# Nanobody changes against Commensalibacter triosephosphate isomerase

The target was triosephosphate isomerase, a glycolytic enzyme, from Commensalibacter.

Target sequence: MVKPIIIGNWKMNGLTQEADHIVSSLLAYAEKNKDLAPTVICPPFTQLYHIGKHLKNTPFELGAQDCHVAEKGAYTGNISAAMLNDIGVKYVILGHSERRSEYKESNALINQKATAAQNANILPVVCIGETKEERESGQYKEVLAEQLKGSLPEHFVGLVAYEPIWAIGTGVTATNEEIAEVILFIREKLVAQYGENGKKTLILYGGSVKPNNVKDIFATSELGGVLVGGVSLIPEDFLQLLTIAQDFT

Starting nanobody: EVQLLESGGGEVQPGGSLRLSCAASGFTFSDYDMSWYRQAPGKQREWVSVIDDDGSTRYAESVKGRFTISRDNAKNTLYLQMSSLRAEDTAVYYCTSYNLGLRESRRQSLYWGQGTLVTVKP

Here is the predicted structure of the unmutated complex.
Amino acid sequence: MVKPIIIGNWKMNGLTQEADHIVSSLLAYAEKNKDLAPTVICPPFTQLYHIGKHLKNTPFELGAQDCHVAEKGAYTGNISAAMLNDIGVKYVILGHSERRSEYKESNALINQKATAAQNANILPVVCIGETKEERESGQYKEVLAEQLKGSLPEHFVGLVAYEPIWAIGTGVTATNEEIAEVILFIREKLVAQYGENGKKTLILYGGSVKPNNVKDIFATSELGGVLVGGVSLIPEDFLQLLTIAQDFT
Amino acid sequence: EVQLLESGGGEVQPGGSLRLSCAASGFTFSDYDMSWYRQAPGKQREWVSVIDDDGSTRYAESVKGRFTISRDNAKNTLYLQMSSLRAEDTAVYYCTSYNLGLRESRRQSLYWGQGTLVTVKP
């Protein structure tokens, strides 16, 4: 049985003391637990270099929360995929709902970022998801199909994360049936677009993921893992997710 | 250590043909998807073709019908047969390998070669 991948998105959190505490907890866990499920930590830009040094020679991998489309140049305040690769980043979260919503990132922009990431040896984790209004109006499949078509490069070598916006940090949880329905729909669209490569693309669930629901989420057909927000900042809860993933058969 | 070594580039007249090779080592070649990308002077790198571990192929629209990707798992070698070459095919061609993790522990990997130059004379 292939173990699910766990990607922890810290979002805009992780002052140095908090970051050190979380990382120390992860390192202690890895010393006591062999055969870990694939685990990626995505701290903010300010902690990537520091945490990357601590994760070196461990089974944990490093991710970023965004990148720019350009390789370098006069883009003050931005971080390129090449810069991320230089410090050991292997994954980048792109098109997260918070960026789509607050910064109005278009599908085309996200496509360009994913292309830049792949060109820099970074695996894009492209986020898609419908709003509450889109879900309630019955439009969610059309919205998701448009996001997939527009946000993913002509050849995609990354992961897709499904994050129903109405289930992110709201206390409202998608049912297992709702998750399964959408994951199968996403799989169908990826296969239609990419053929055999579309069968292999990892699809992640990024709604409210907690220790008490994650085993059932992992059991979802065609699901490859989870993208975890707030729980990833709570060592006790995050380590429970890792233990459940490690033991998942 | 993973290595991808491209060869077979060179100069060719319009309408001509070339065959590119990519010798791979340092991983279980038969488990990986293999792709070609190219980068023309002053342009972004673009995808050309992919061949999956099961032999299924896809092509970018700009090369469909003119290029054929193939692999020889016994020799750990990827090929790109290019025919009916045009000036716009002038580029550095890169070999890539990619494992999506579906057949292993879901750890993913992406590797790039150093590239081989193809010049189609105007």

The site included a hydrophobic patch (target L123, V157, L159 and L202), a loop bearing E154 and H155, and a helical stretch carrying Y194, E196, N197 and K200. Numbering is sequential along each chain, without an antibody scheme, and every change was to the binder. All structures and binding outcomes here were computed, and none came from an assay.

## 1. R58->D and E104->K

In CDR2, R58 hydrogen-bonded to the backbone of target E154 and lay against Y194, while E104 in CDR3 grazed target V2. The pair scored far below the starting design. D58 had no steady contact, and K104 stayed peripheral. Losing the arginine's contacts and placing an acid near target E154 probably mattered most, though neither change was tested alone.

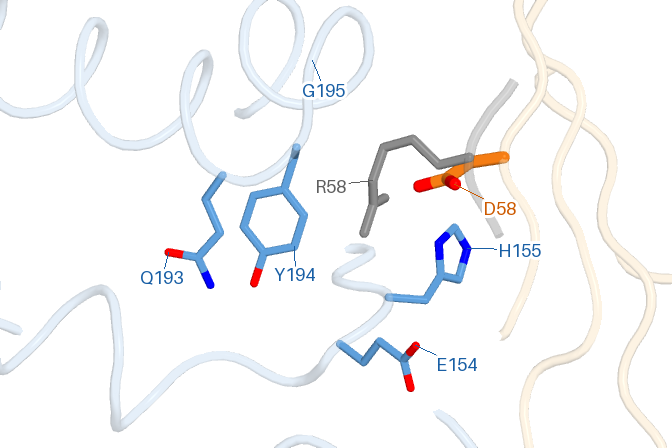
R58->D near target E154, H155 and Y194, with the old side chain gray, the new one orange and target residues blue. These views use one predicted model apiece and draw its polar contacts as dashes; some don't hold up in repeat predictions, and the text doesn't count them.

## 2. V50->E and Y98->F

V50 in CDR2 rested on target H155. Y98 in CDR3 touched target L123 and V157 and hydrogen-bonded to the V157 and G158 backbones. Together the changes were predicted to be harmful. E50 bonded to target H155 and N197, while F98 met H155 and V157 without the backbone bonds. Burying a carboxylate may have cost more than its new bonds returned.

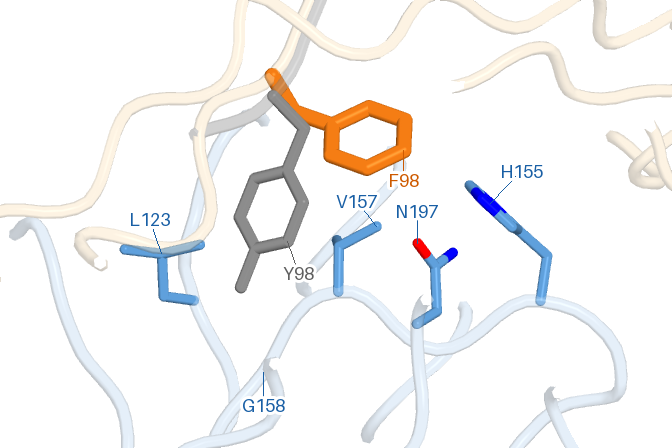
Y98->F among target L123, H155, V157 and G158.

## 3. Y98->R

The same tyrosine, seated on target L123 and V157, was replaced alone. The variant was predicted to bind worse. R98 bonded to the backbones of target F156 and V157 but left L123. A flexible, charged side chain may have been a poorer match for this nonpolar surface.

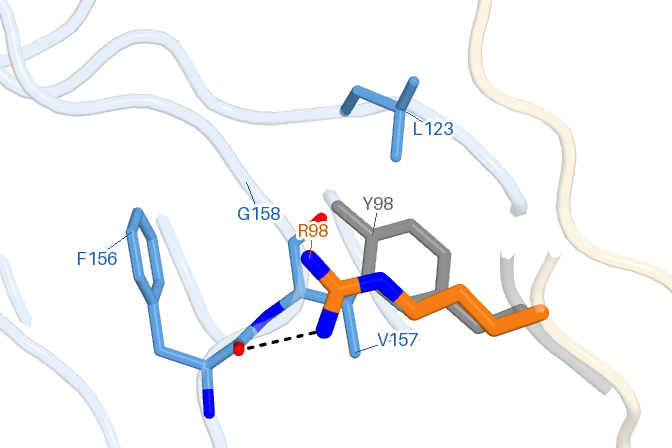
Y98->R beside target L123, F156 and V157.

## 4. D52->E and R107->G

D52 in CDR2 bonded to the backbone of target N197. R107 in CDR3 leaned on target P38 and bonded to the P59 backbone. The result was a predicted loss. E52 reached the backbones of target E196 and N197 but brought its charge close to E196, and G107 only skimmed P38. Either repulsion or the missing arginine could have been responsible.

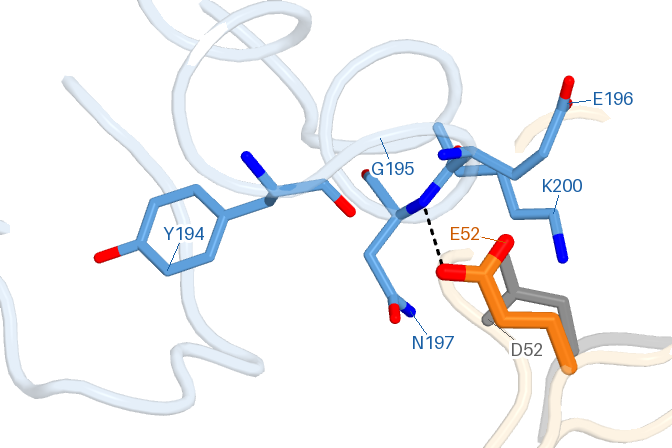
D52->E near target E196, N197 and K200.

## 5. V50->L and D52->Q

V50 contacted target H155, and D52 the backbone of target N197. The changes were predicted to be harmless but no improvement, so the start remained the running best. L50 still met target H155, and Q52 kept the backbone bond while settling against target E196 and N197. Both apparently filled the old roles.

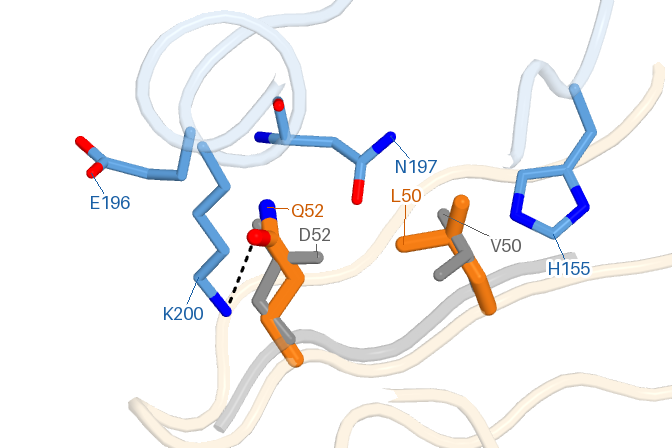
V50->L and D52->Q with target H155, E196 and N197.

## 6. S35->E and D54->I

S35 in CDR1 hydrogen-bonded to target H155, and D54 in CDR2 sat near the like charge of target E196. By the model, this variant was far less likely to bind. It could not be placed reliably on the target, so no contacts explained the loss.

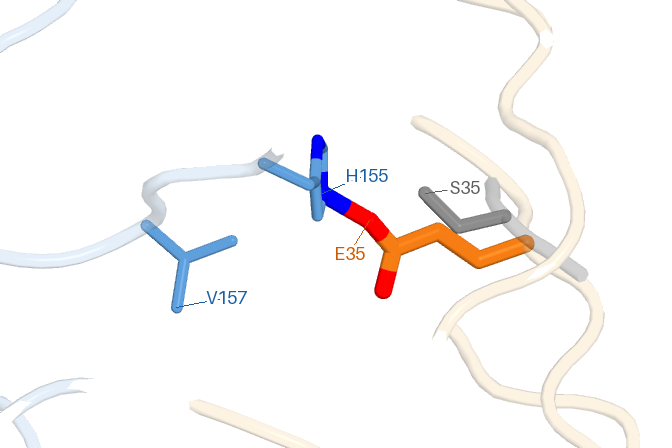
S35->E beside target H155 and V157.

## 7. D52->N

The aspartate that bonded to the backbone of target N197 became its neutral amide. This was a predicted gain and became the running best. N52 lay against target E196 and hydrogen-bonded to N197, which also gained a bond from binder R58. Shedding a negative charge beside target E196, while keeping size and polarity, was the likely benefit.

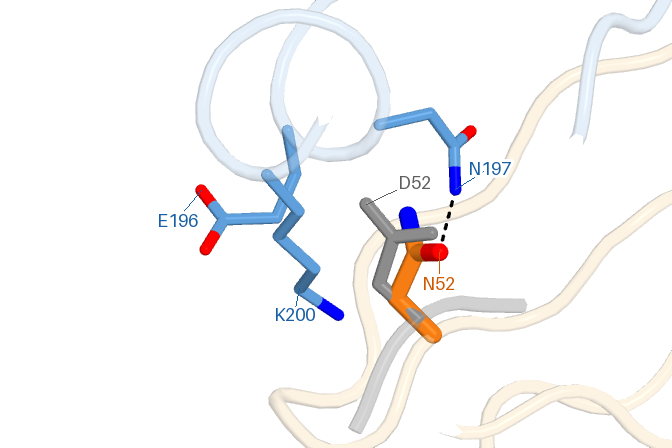
D52->N with target E196, N197 and K200.

## 8. Q108->P

Q108 in CDR3 rested on target L123. The proline variant scored level with the running best and was not kept. P108 only brushed target Y91, L123 and L202, suggesting that the glutamine had contributed little.

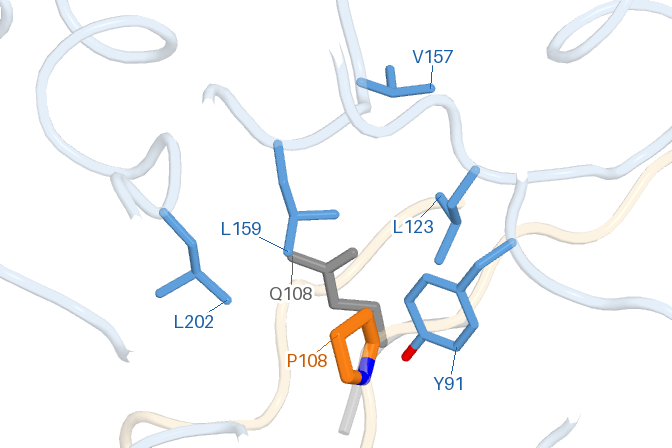
Q108->P near target Y91, L123 and L202.

## 9. S35->H

In the running best, S35 made only slight contact with target H155. Histidine was predicted to be harmful. H35 pressed against target H155 and hydrogen-bonded to it, but binder R58 lost its bond to target N197. The larger ring may have disturbed the neighboring polar contacts.

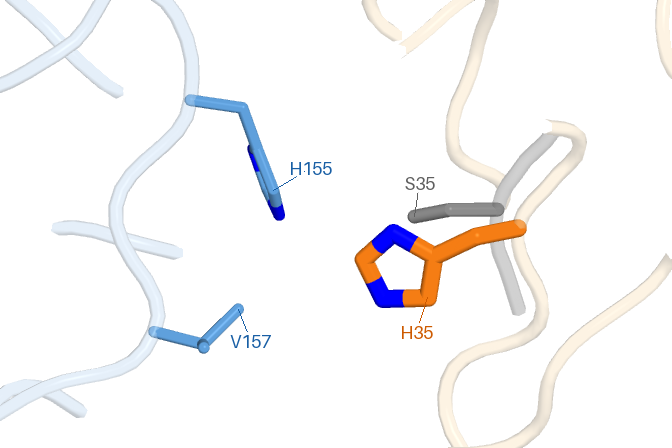
S35->H next to target H155 and V157.

## 10. D33->E and S56->E

D33 in CDR1 formed a salt bridge with target K200 and a hydrogen bond with N197, while S56 in CDR2 grazed target E196. The pair scored below the running best. E33 bonded to target H155 and N197 but gave up the salt bridge, and E56 reached target G195 and E196. The lost charge pair was a plausible cause, as was another acid beside target E196.

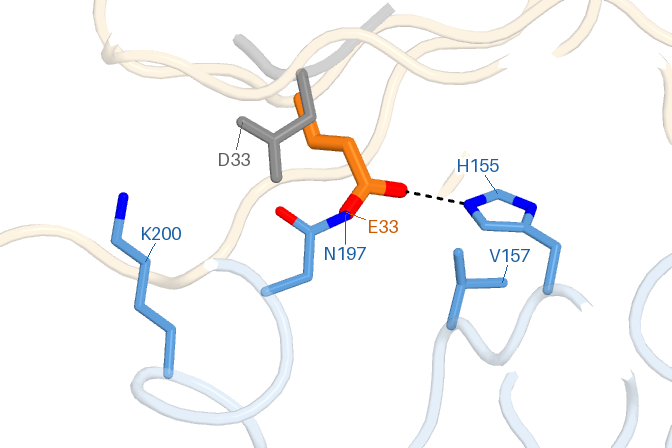
D33->E among target H155, N197 and K200.

## 11. N52->D and Y98->L

N52 touched target E196 and bonded to N197, while Y98 lay on target V157 and bonded to its backbone. The predicted loss was large. D52 put like charge beside target E196, and L98 touched target V157 without a hydrogen bond. Undoing step 7 probably explained part of this, and losing the aromatic ring may have added to it.

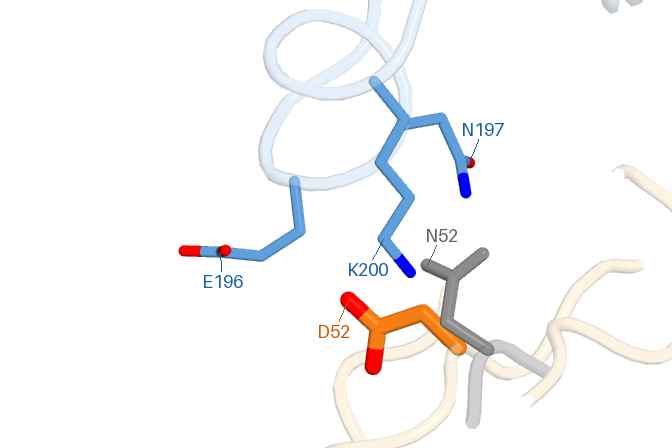
N52->D near target E196, N197 and K200.

## 12. D54->Y and E104->A

D54 lay against target E196 despite their like charges, and E104 scarcely reached target V2. The variant was predicted to bind far worse. Neither new residue held a contact, and binder N52 and R58 both lost bonds to target N197. The bulky tyrosine may have unsettled CDR2, though its effect was not isolated.

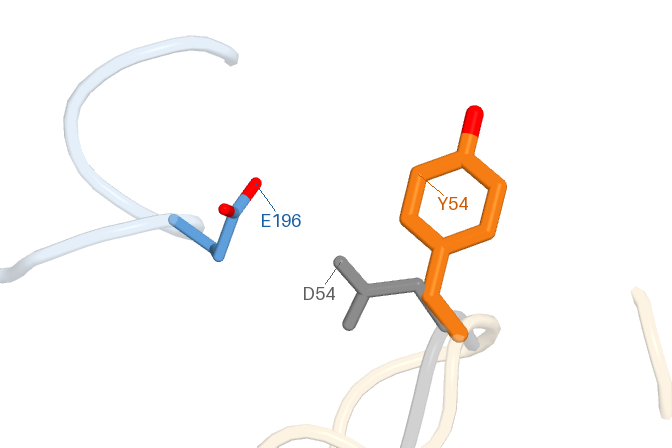
D54->Y beside target E196.

## 13. Y98->R and E104->R

Y98 held target V157 through packing and a backbone bond, and E104 lay at the fringe by target V2. The pair scored about even with the running best and was set aside. R98 reproduced both tyrosine contacts, while R104 brushed target M1 and K3. Both N52 and R104 distinguished this binder from that of step 3, and the contacts did not explain why R98 was now tolerated.

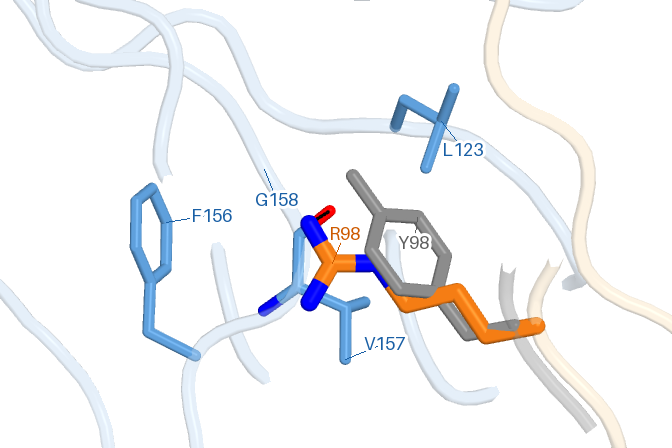
Y98->R with target F156, V157 and G158.

## 14. Y98->F and R103->K

Y98 still bonded to the backbone of target V157, and R103 in CDR3 grazed target V2. The changes were predicted to be helpful, and both joined the running best. F98 nestled against target H155 and V157, K103 stayed marginal, and binder Y37, L100 and L110 gained packing. Closer nonpolar contact may have outweighed the lost hydroxyl. That cast suspicion on V50->E in step 2, although phenylalanine was never tested alone.

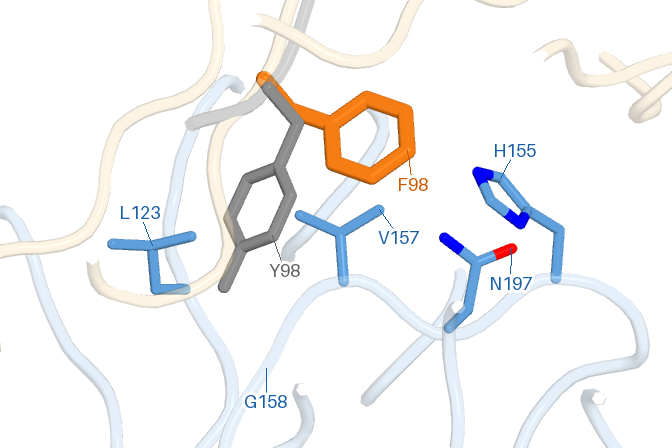
Y98->F among target H155, V157 and N197.

## 15. N99->F and Q108->P

N99 in CDR3 had no steady contact, while Q108 touched target L123, G158 and L159. This pair scored above the running best and replaced it. F99 also lacked a steady contact, but P108 sat on target L123, L159 and L202. Binder L102 gained target I5, P38 and L202 as binder R106 lost packing. Since proline alone had been neutral in step 8, the changes may have reshaped CDR3 together.

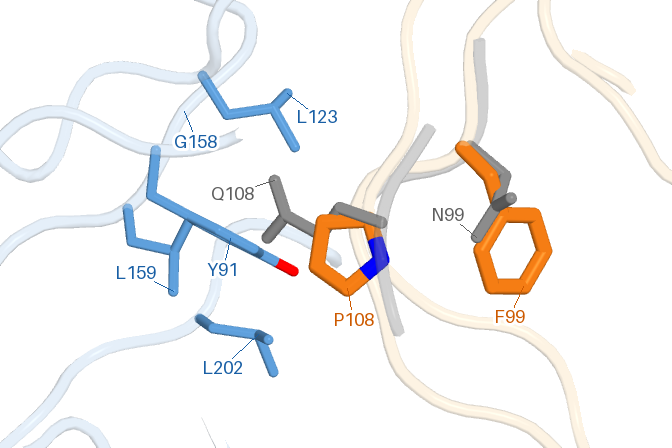
N99->F and Q108->P with target L123, L159 and L202.

## 16. R107->E

R107 leaned on target P38. Reversing its charge made the design far less likely to bind, by the model. E107 sat close to target E61, and binder Y37 and F98 lost their packing on target H155. Repulsion between the acids probably shifted the nanobody.

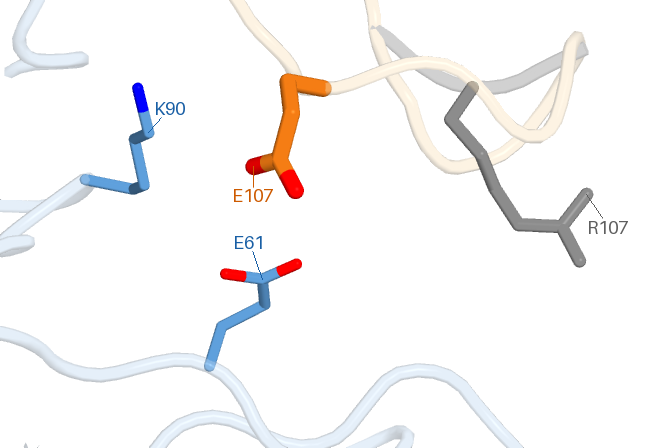
R107->E near target E61 and K90, with the old binder overlaid on the new pose.

## 17. F98->W and R107->L

F98 contacted target H155, V157 and N197, and R107 touched target P38. The variant was predicted to bind worse. W98 bonded to the backbone of target V157 and reached K200 but left H155. L107 spread across target I5, P38, V40, E61 and Y91. An oversized ring or the loss of positive charge near target E61 could have offset that added packing.

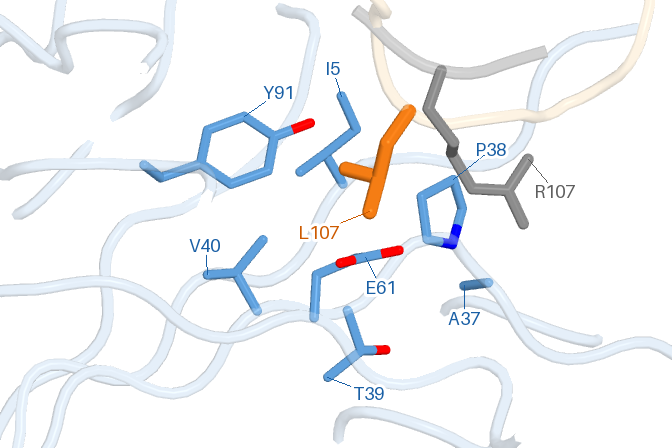
R107->L among target I5, P38, V40, E61 and Y91.

## The final design and what the target favors

The best design came from step 15 and carried D52->N, Y98->F, N99->F, R103->K and Q108->P. It was predicted to bind far better than the start, with a confidently modelled interface.

Final sequence: EVQLLESGGGEVQPGGSLRLSCAASGFTFSDYDMSWYRQAPGKQREWVSVINDDGSTRYAESVKGRFTISRDNAKNTLYLQMSSLRAEDTAVYYCTSFFLGLKESRRPSLYWGQGTLVTVKP

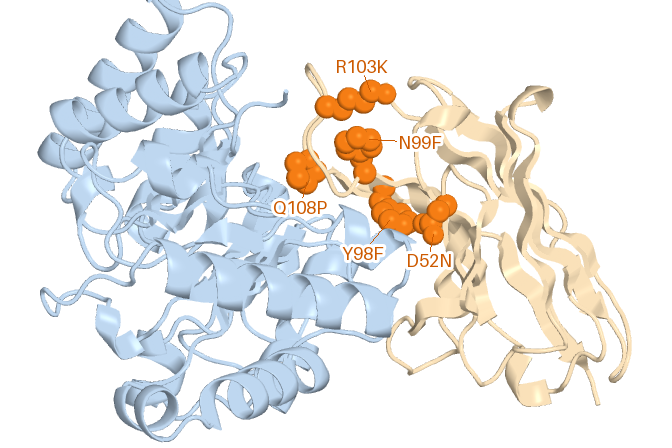
The final complex, with the target pale blue, the binder pale orange and side chains that differ from the start as orange spheres.

The predictions favored nonpolar CDR3 side chains over the hydrophobic patch: binder F98, L100 and L110 on target V157, and binder L102 and P108 around target L202. Framework Y37 and W47 joined binder V50 against target H155, while framework W112 lay on target Q118, N119 and N121. Along the helix, the model favored short acids at binder 33 and 53 for target K200, neutral asparagine at binder 52 for target N197, and arginine at binder 58 spanning the target E154 and Y194 backbones.

The clearest things to avoid were acids at binder 52 and 107, which faced target glutamates, and histidine in place of the small binder S35. Paired changes also argued, less firmly, against acids at binder 50 and 58 and bulky hydrophobic residues at binder 54. Extra contacts at one position often brought no predicted gain when others were lost.